A binder for this site on an Imm26 family immunity protein from Gammaproteobacteria had to cover exposed aliphatic and aromatic side chains while accommodating the aspartates, lysines and arginine scattered among them. Most of that surface lay on loops and strands, and the binder was a helical miniprotein of 68 residues.

Target sequence: MPLKYKLGDIVKIRLSKAKLTYGQILNDASIRIFNTVSDSEVEIKVLEHTAIIFYSGVFDTCIVNGEWPIAGNLPFKNEEDSWAPPKYIQDVIHPEKFRIYHKGEMTSATKEQVSGLEKQVMRKPGELIKVLNTMFK

Starting binder: SFFIEEFNKFILQQIKQIPEKELTVEVVKEKLYKIAKQYGIDVKEDLKDVREKVKKEFEEKGLPWDWD

This is the structural model for those sequences.
């Protein structure tokens, strides 16, 4: 039976045998990663004061199967904080066309307007773990 | 689930960007297969609900639908 989760839930992510980090479930099929790596569990209250280092779309496979167990829930500072930052999309048919994706909405944009934005990416859990291991070296 | 609902909405929004004069099964198919490749998912299994919603739109508009 797949596990249920909700907005603001904190998941524990094992990066390796000796490394743990934590993520928070966002509104738009995304997760944000706390800037903490440890060999032991961290109290959820500590995470309230921990900066966010990374945002990513992620398929919820490891959340629903319990490999990333839910460790608690934290409120967002405001509604805006519950969404990933703006990302860009390059049209898969017309590569000269761009859009900005933010808060579940797409808006036409120029190449200049998307300059400096990260590309909208949805990652499998294993792909996310690879990125995080590179980041937390 | 939360993820499925948000992902389907995201994909449907991209399909809605197709101009009506270009709205054919061939264009929808090309777009869905390219999106599926980009995200490492399967069109038939992972986008089934999206395909069903687009099919209903084609039927409502009287457009031919020749994609099982």
């Amino acid at each position: 039976m797949p596990l249920k989760y909700k907005l603001g839930d904190i998941v524990k992510i094992r990066l390796s045998k000796a490394k743990l980090t934590y993520g928070q479930i966002l509104n738009d099929a995304s997760i944000r990663i706390f800037n903490t790596v440890s060999d032991s569990e961290v109290e959820i209250k500590v995470l309230e004061h921990t900066a966010i280092i990374f945002y990513s779309g992620v398929f919820d496979t490891c959340i629903v199967n319990g490999e990333w167990p839910i460790a608690g829930n934290l409120p967002f500072k405001n509604e805006e904080d519950s969404w990933a930052p703006p990302k860009y999309i390059q049209d898969v048919i017309h590569p000269e066309k761009f859009r900005i994706y933010h808060k579940g909405e797409m808006t036409s944009a120029t190449k200049e307007q998307v300059s400096g934005l990260e590309k909208q990416v949805m990652r499998k859990p294993g792909e996310l773990i690879k990125v995080l291991n590179t980041m937390f070296k | 689930s939360f993820f499925i609902e948000e992902f389907n909405k995201f994909i449907l929004q991209q399909i809605k960007q197709i101009p009506e004069k270009e709205l054919t099964v061939e264009v929808v198919k090309e777009k869905l297969y390219k999106i599926a490749k980009q995200y490492g998912i399967d069109v038939k299994e992972d986008l089934k609900d999206v395909r069903e919603k687009v099919k209903k739109e084609f039927e409502e508009k009287g457009l031919p639908w020749d994609w099982d």

All structures and changes in binding described here were computed, and none was measured in the lab. At the start, the binder's first helix ran from target Y5 across to M106 and R99, while its second lay against target V92 and I93. Each design added mutations to the best binder so far, called the incumbent.

The first design was F10->W/Y39->R. Binder F10 had sat among target I89, Y101, M106 and Q120, and Y39 against target V121 and M122. The predicted outcome was a large loss of binding. The model could not place the binder reliably. A bulkier ring may have crowded one site, or a charge may have suited the other poorly, but the two could not be separated.

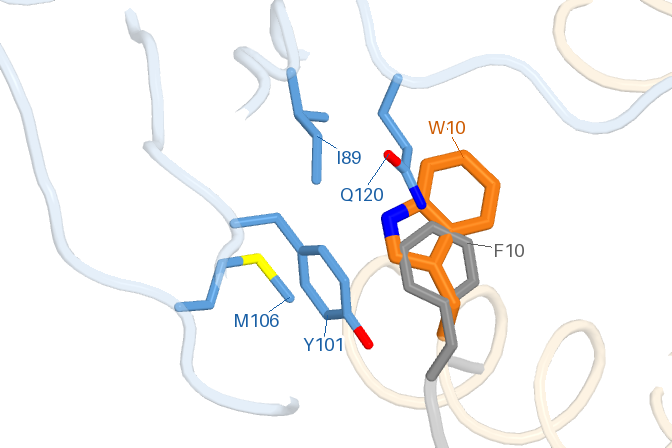
F10->W beside target I89, Y101, M106 and Q120, with the old side chain gray, the new one orange and target residues blue. Throughout, dashed lines are the polar contacts of just the one model drawn; only those that persist from model to model count as bonds in the text.

K9->H changed a first-helix lysine that had no lasting contact with the target. It produced essentially unaltered predicted binding, and the incumbent stayed. H9 hydrogen-bonded to the backbone of target G104, and binder E6 to that of target D28 and A29. Such exposed bonds may have done little more than replace bonds to water.

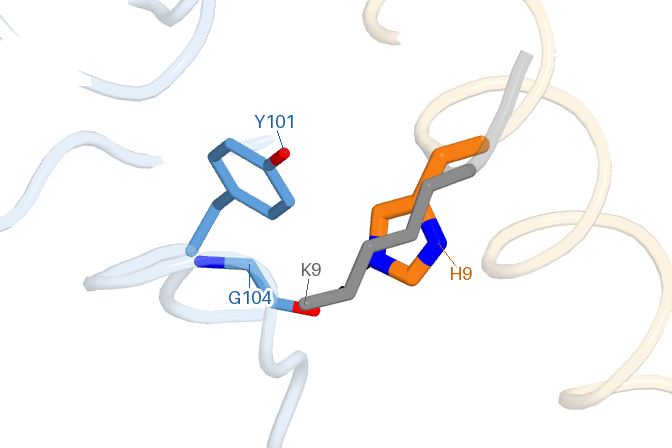
K9->H with target Y101 and G104.

F3->L replaced a ring that lay against target A29, V58, F59 and D60, at a position whose backbone bonded to target Y5. Its computed effect on binding was favorable, and it became the incumbent. L3 kept the backbone bond and nestled among target Y5, I25, A29 and D60. Binder F2 now reached target L7 and I25, and binder I4 reached D60, suggesting that the smaller side chain let the helix tip seat better.

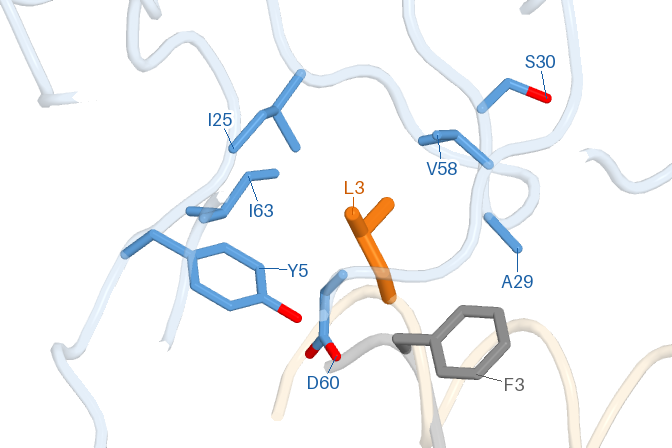
F3->L with target Y5, I25, A29, S30, V58, D60 and I63.

In K16->R/V27->M, the lysine had no regular target partner and the valine only grazed target I93. With these mutations the modelled interaction was undermined, and both were dropped. M27 rested against I93, while R16 still found no partner. These contacts did not explain the loss.

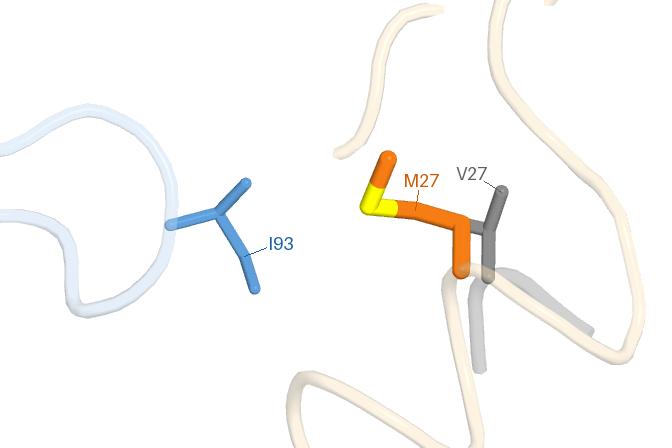
V27->M with target I93.

L3->F/Q13->M restored the ring beside target Y5 and I25 and replaced a glutamine that bonded to the backbone of target G104 and touched M106. The variant showed a loss in predicted affinity. M13 met target E105 and M106 but lacked the hydrogen bond. Binder F2 and I4 gave up their recently gained contacts, consistent with leucine fitting position 3 better, although either mutation could have contributed.

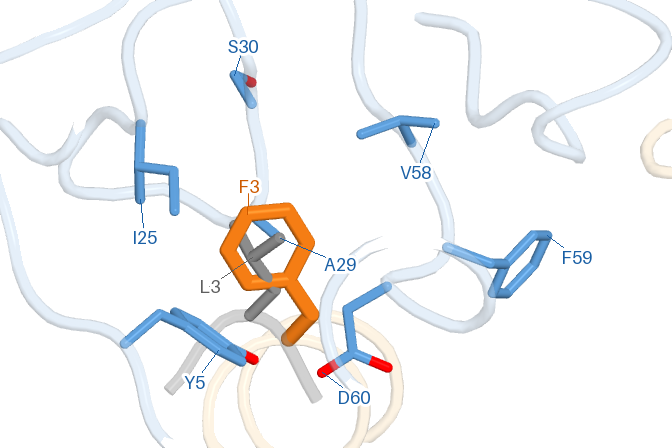
L3->F with target Y5, I25, A29, S30, V58, F59 and D60.

F10->M/Q17->K altered the ring among target I89, Y101, M106 and Q120, along with a glutamine hydrogen-bonded to target R99. The outcome was a large loss of predicted binding. M10 retained only Y101 and Q120, K17 bonded to the M106 backbone, and contacts at the helix tip thinned. Methionine probably filled the site less well, and lysine brought a positive charge next to R99, so both were suspects.

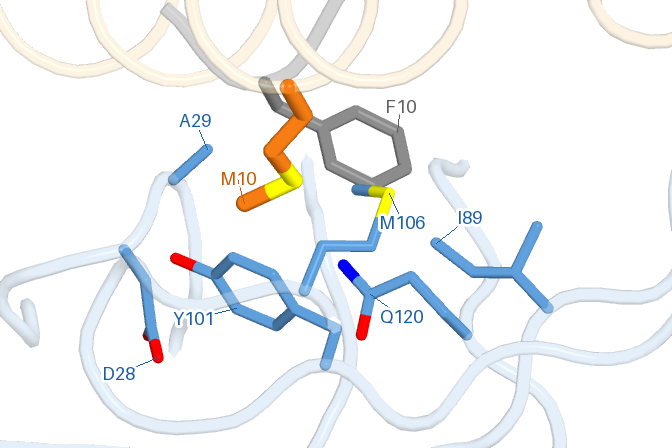
F10->M with target D28, A29, I89, Y101, M106 and Q120.

F10->A/E22->K removed the same ring and reversed the charge of a loop residue that brushed target H94. The pair produced far weaker computed binding. No dependable bound arrangement emerged. Alanine would have left the hydrophobic site largely empty, a plausible cause, though E22->K was not tested separately.

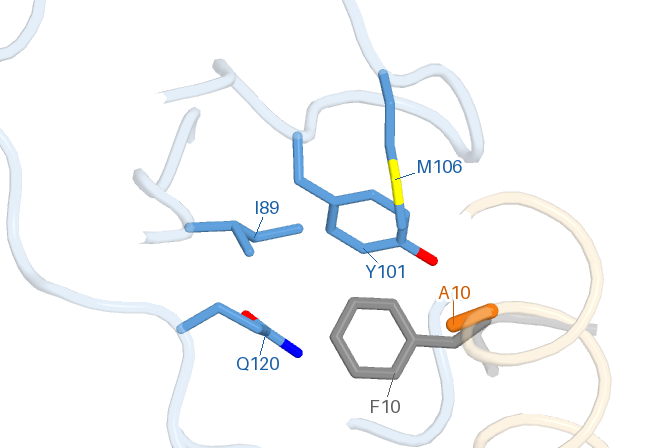
F10->A, laid onto the incumbent's pose, with target I89, Y101, M106 and Q120.

K34->I changed a second-helix lysine that leaned on target V92. Its predicted effect was strongly unfavorable. The binder no longer had a well-defined position on the target. Lysine can offer its methylenes to a valine while keeping its charge in water, and a short, branched isoleucine may have been unable to fill that role.

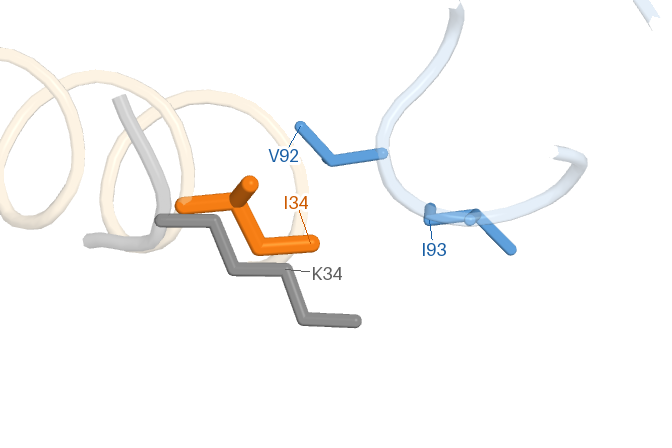
K34->I with target V92 and I93.

E6->R/I15->M replaced a glutamate lying against target D28 and A29 and an isoleucine with no consistent target contact. The modelled interaction was reinforced, and this design became the incumbent, carrying L3, R6 and M15. R6 stayed against D28 and A29 and hydrogen-bonded to both the side chain and backbone of target N27. Binder K31 also no longer sat close to the like charge of target R99. Exchanging an acid for a base beside D28 was the likeliest reason, but M15, still without a target partner, may have helped indirectly.

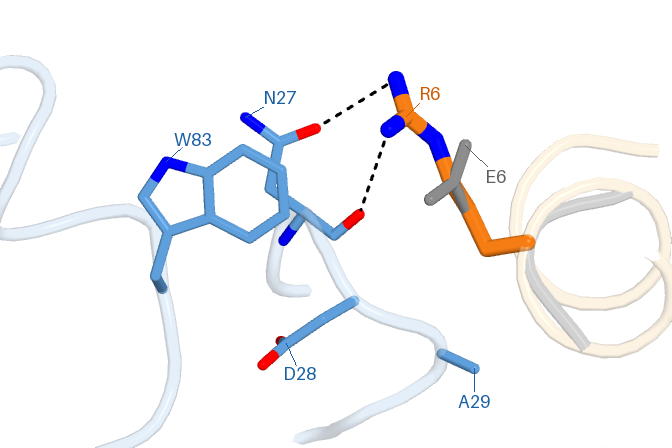
E6->R with target N27, D28, A29 and W83.

I41->V shortened a loop residue resting on target F59. The variant lost predicted affinity. V41 still touched F59, but binder Y39 no longer did, so the extra carbon of isoleucine seemed to help hold this hydrophobic cluster together.

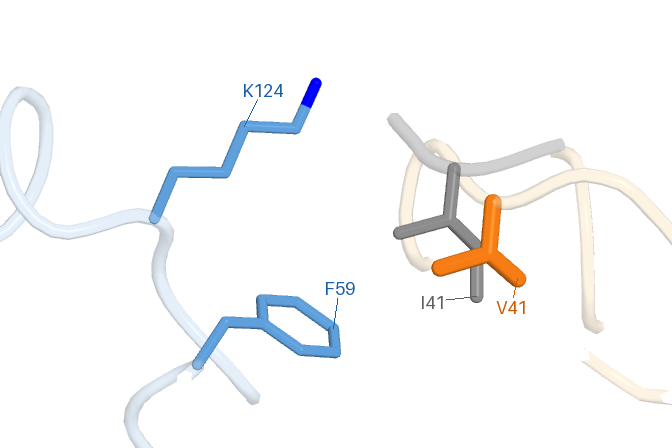
I41->V with target F59 and K124.

Q38->E put a charge on a residue that had only skimmed target V92 and K119. The computed outcome was a large loss of binding. E38 formed a salt bridge with K119, and binder K34 bonded to the V92 backbone, but binder F2 lost target L7 and binder L3 lost target I25. The local gains may have come with a shift that loosened the helix tip.

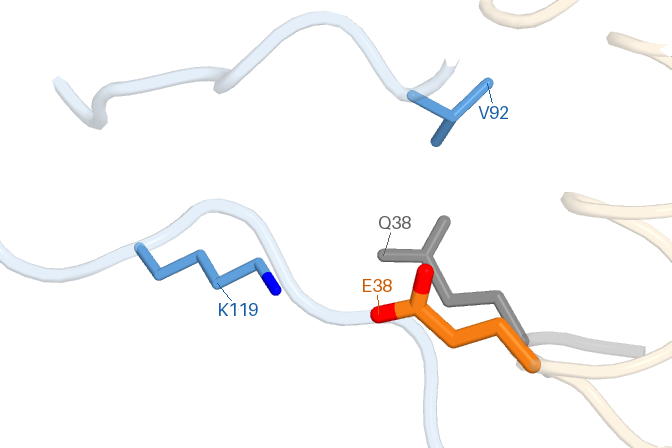
Q38->E with target V92 and K119.

T24->I changed a loop threonine with no persistent target contact. It produced much weaker predicted binding. I24 found no partner either. Binder K34 again bonded to the backbone of target V92, while binder F2, L3 and I4 each lost contacts. Threonine just before a helix often caps it, so the effect may have passed through the binder's own fold.

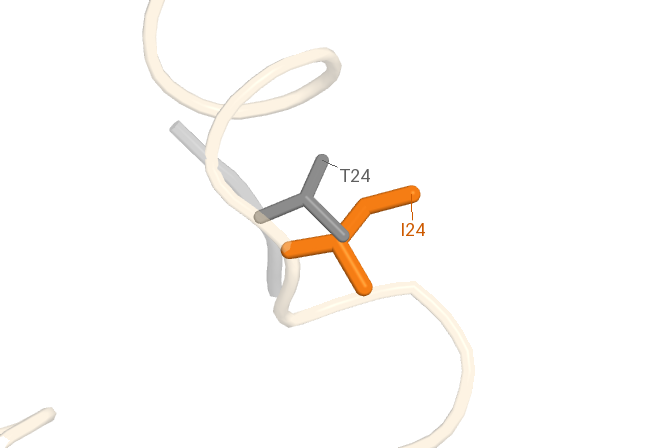
T24->I, with no target residue close enough to be drawn.

F2->I/I41->V combined the shorter residue at target F59 with replacement of a ring spanning target Y5, L7, I25 and N27. The modelled effect was unfavorable. I2 reached only Y5 and L7, binder L3 picked up target S30, and binder Y39 again left F59. Because I41->V had cost predicted binding by itself, the share due to F2->I was unclear.

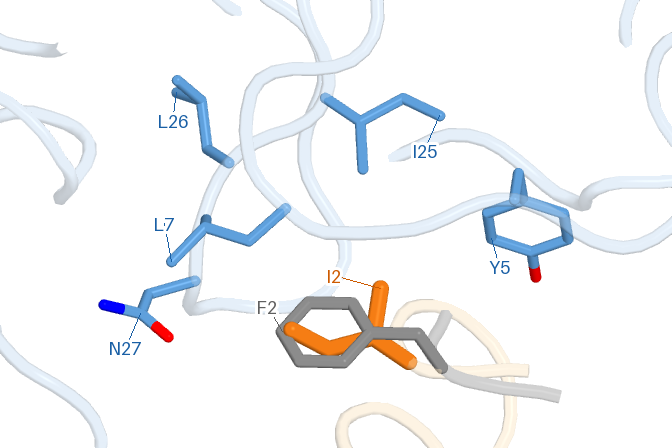
F2->I with target Y5, L7, I25, L26 and N27.

K31->W replaced a lysine that formed a salt bridge with target D91 and lay along V92 and I93. The predicted interaction was badly undermined. W31 kept the hydrophobic contacts but not the bridge. Binder Q14 gained target I89, whereas Q17 lost its bond to target R99, I35 left target V92 and F2 left target L7. Both the missing charge and the added bulk probably mattered.

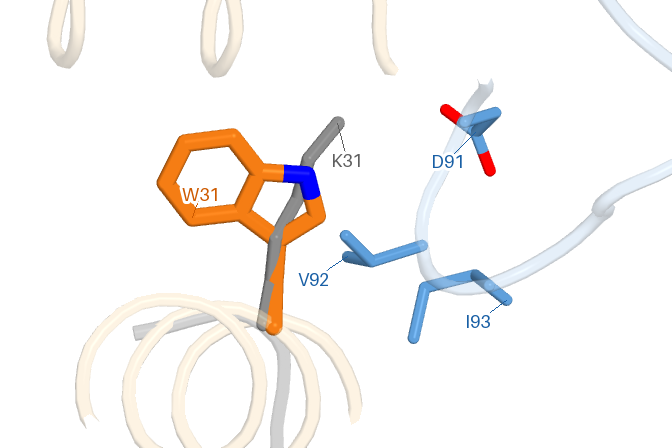
K31->W with target D91, V92 and I93.

V27->M was then tried alone, at a valine with no stable target contact in this incumbent. It showed no real change in computed affinity and was not kept. M27 again reached target I93, apparently to little benefit. This pointed to K16->R as the cause of the earlier pair's loss, although the incumbent had changed in between.

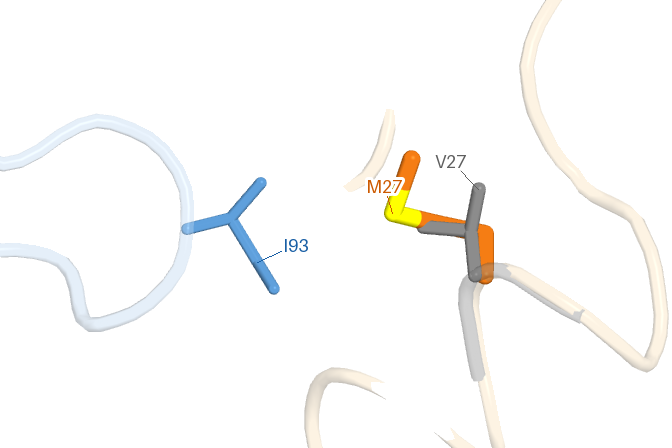
V27->M beside target I93.

I35->L/Q38->E changed an isoleucine touching target V92 and the glutamine at the fringe of V92 and K119. The outcome was no real change in predicted binding, so the incumbent stood. Both new residues touched V92, E38 bridged to K119, and binder Y39 lost target F59 and V121. Leucine appeared to offset the penalty of Q38->E alone, perhaps by accommodating the bridge without disturbing the helix tip.

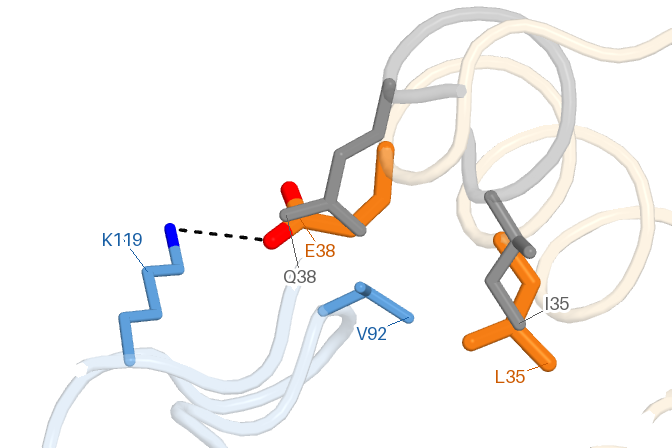
Q38->E and I35->L with target V92 and K119.

E30->R/Y39->Q replaced a glutamate lying against target I93 and the tyrosine covering target F59, V121 and M122. It produced far weaker modelled binding. The complex could not be predicted with confidence. As with the earlier arginine at position 39, losing an aromatic cover for these hydrophobic residues was a likely cause, but neither replacement was tested alone.

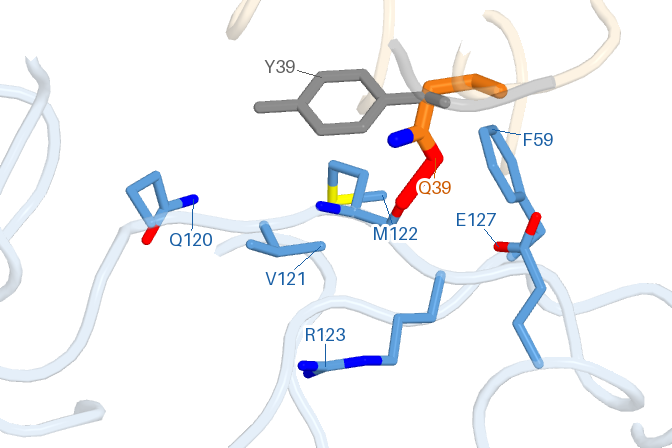
Y39->Q with target F59, Q120, V121, M122, R123 and E127.

The best design overall was F3->L/E6->R/I15->M, with a confidently modelled interface and far better predicted binding than the start.

Final binder: SFLIERFNKFILQQMKQIPEKELTVEVVKEKLYKIAKQYGIDVKEDLKDVREKVKKEFEEKGLPWDWD

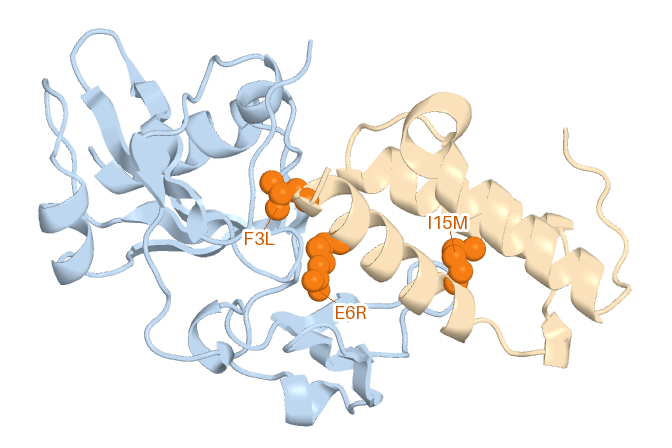
The final complex, with the target pale blue, the binder pale orange and the side chains that differ from the start as orange spheres.

The predictions favored a closely seated first helix, with F2 and a leucine at position 3 against target Y5 and I25, and an arginine at position 6, tested only with M15, beside target N27 and D28. Every design that replaced F10 or Y39 fared far worse, always alongside another mutation, which argued for keeping those rings against target I89, Y101 and M106 and against target F59, V121 and M122, respectively. The models also preferred lysine at 31 for target D91, lysine at 34 along target V92, isoleucine at 41 on target F59, and threonine at 24, away from the interface. They disfavored hydrophobic replacements for those lysines and that threonine, trimming I41, and glutamate at 38 without leucine at 35. Added peripheral contacts offered little, and designs that loosened the tip of the first helix were consistently predicted to bind less well.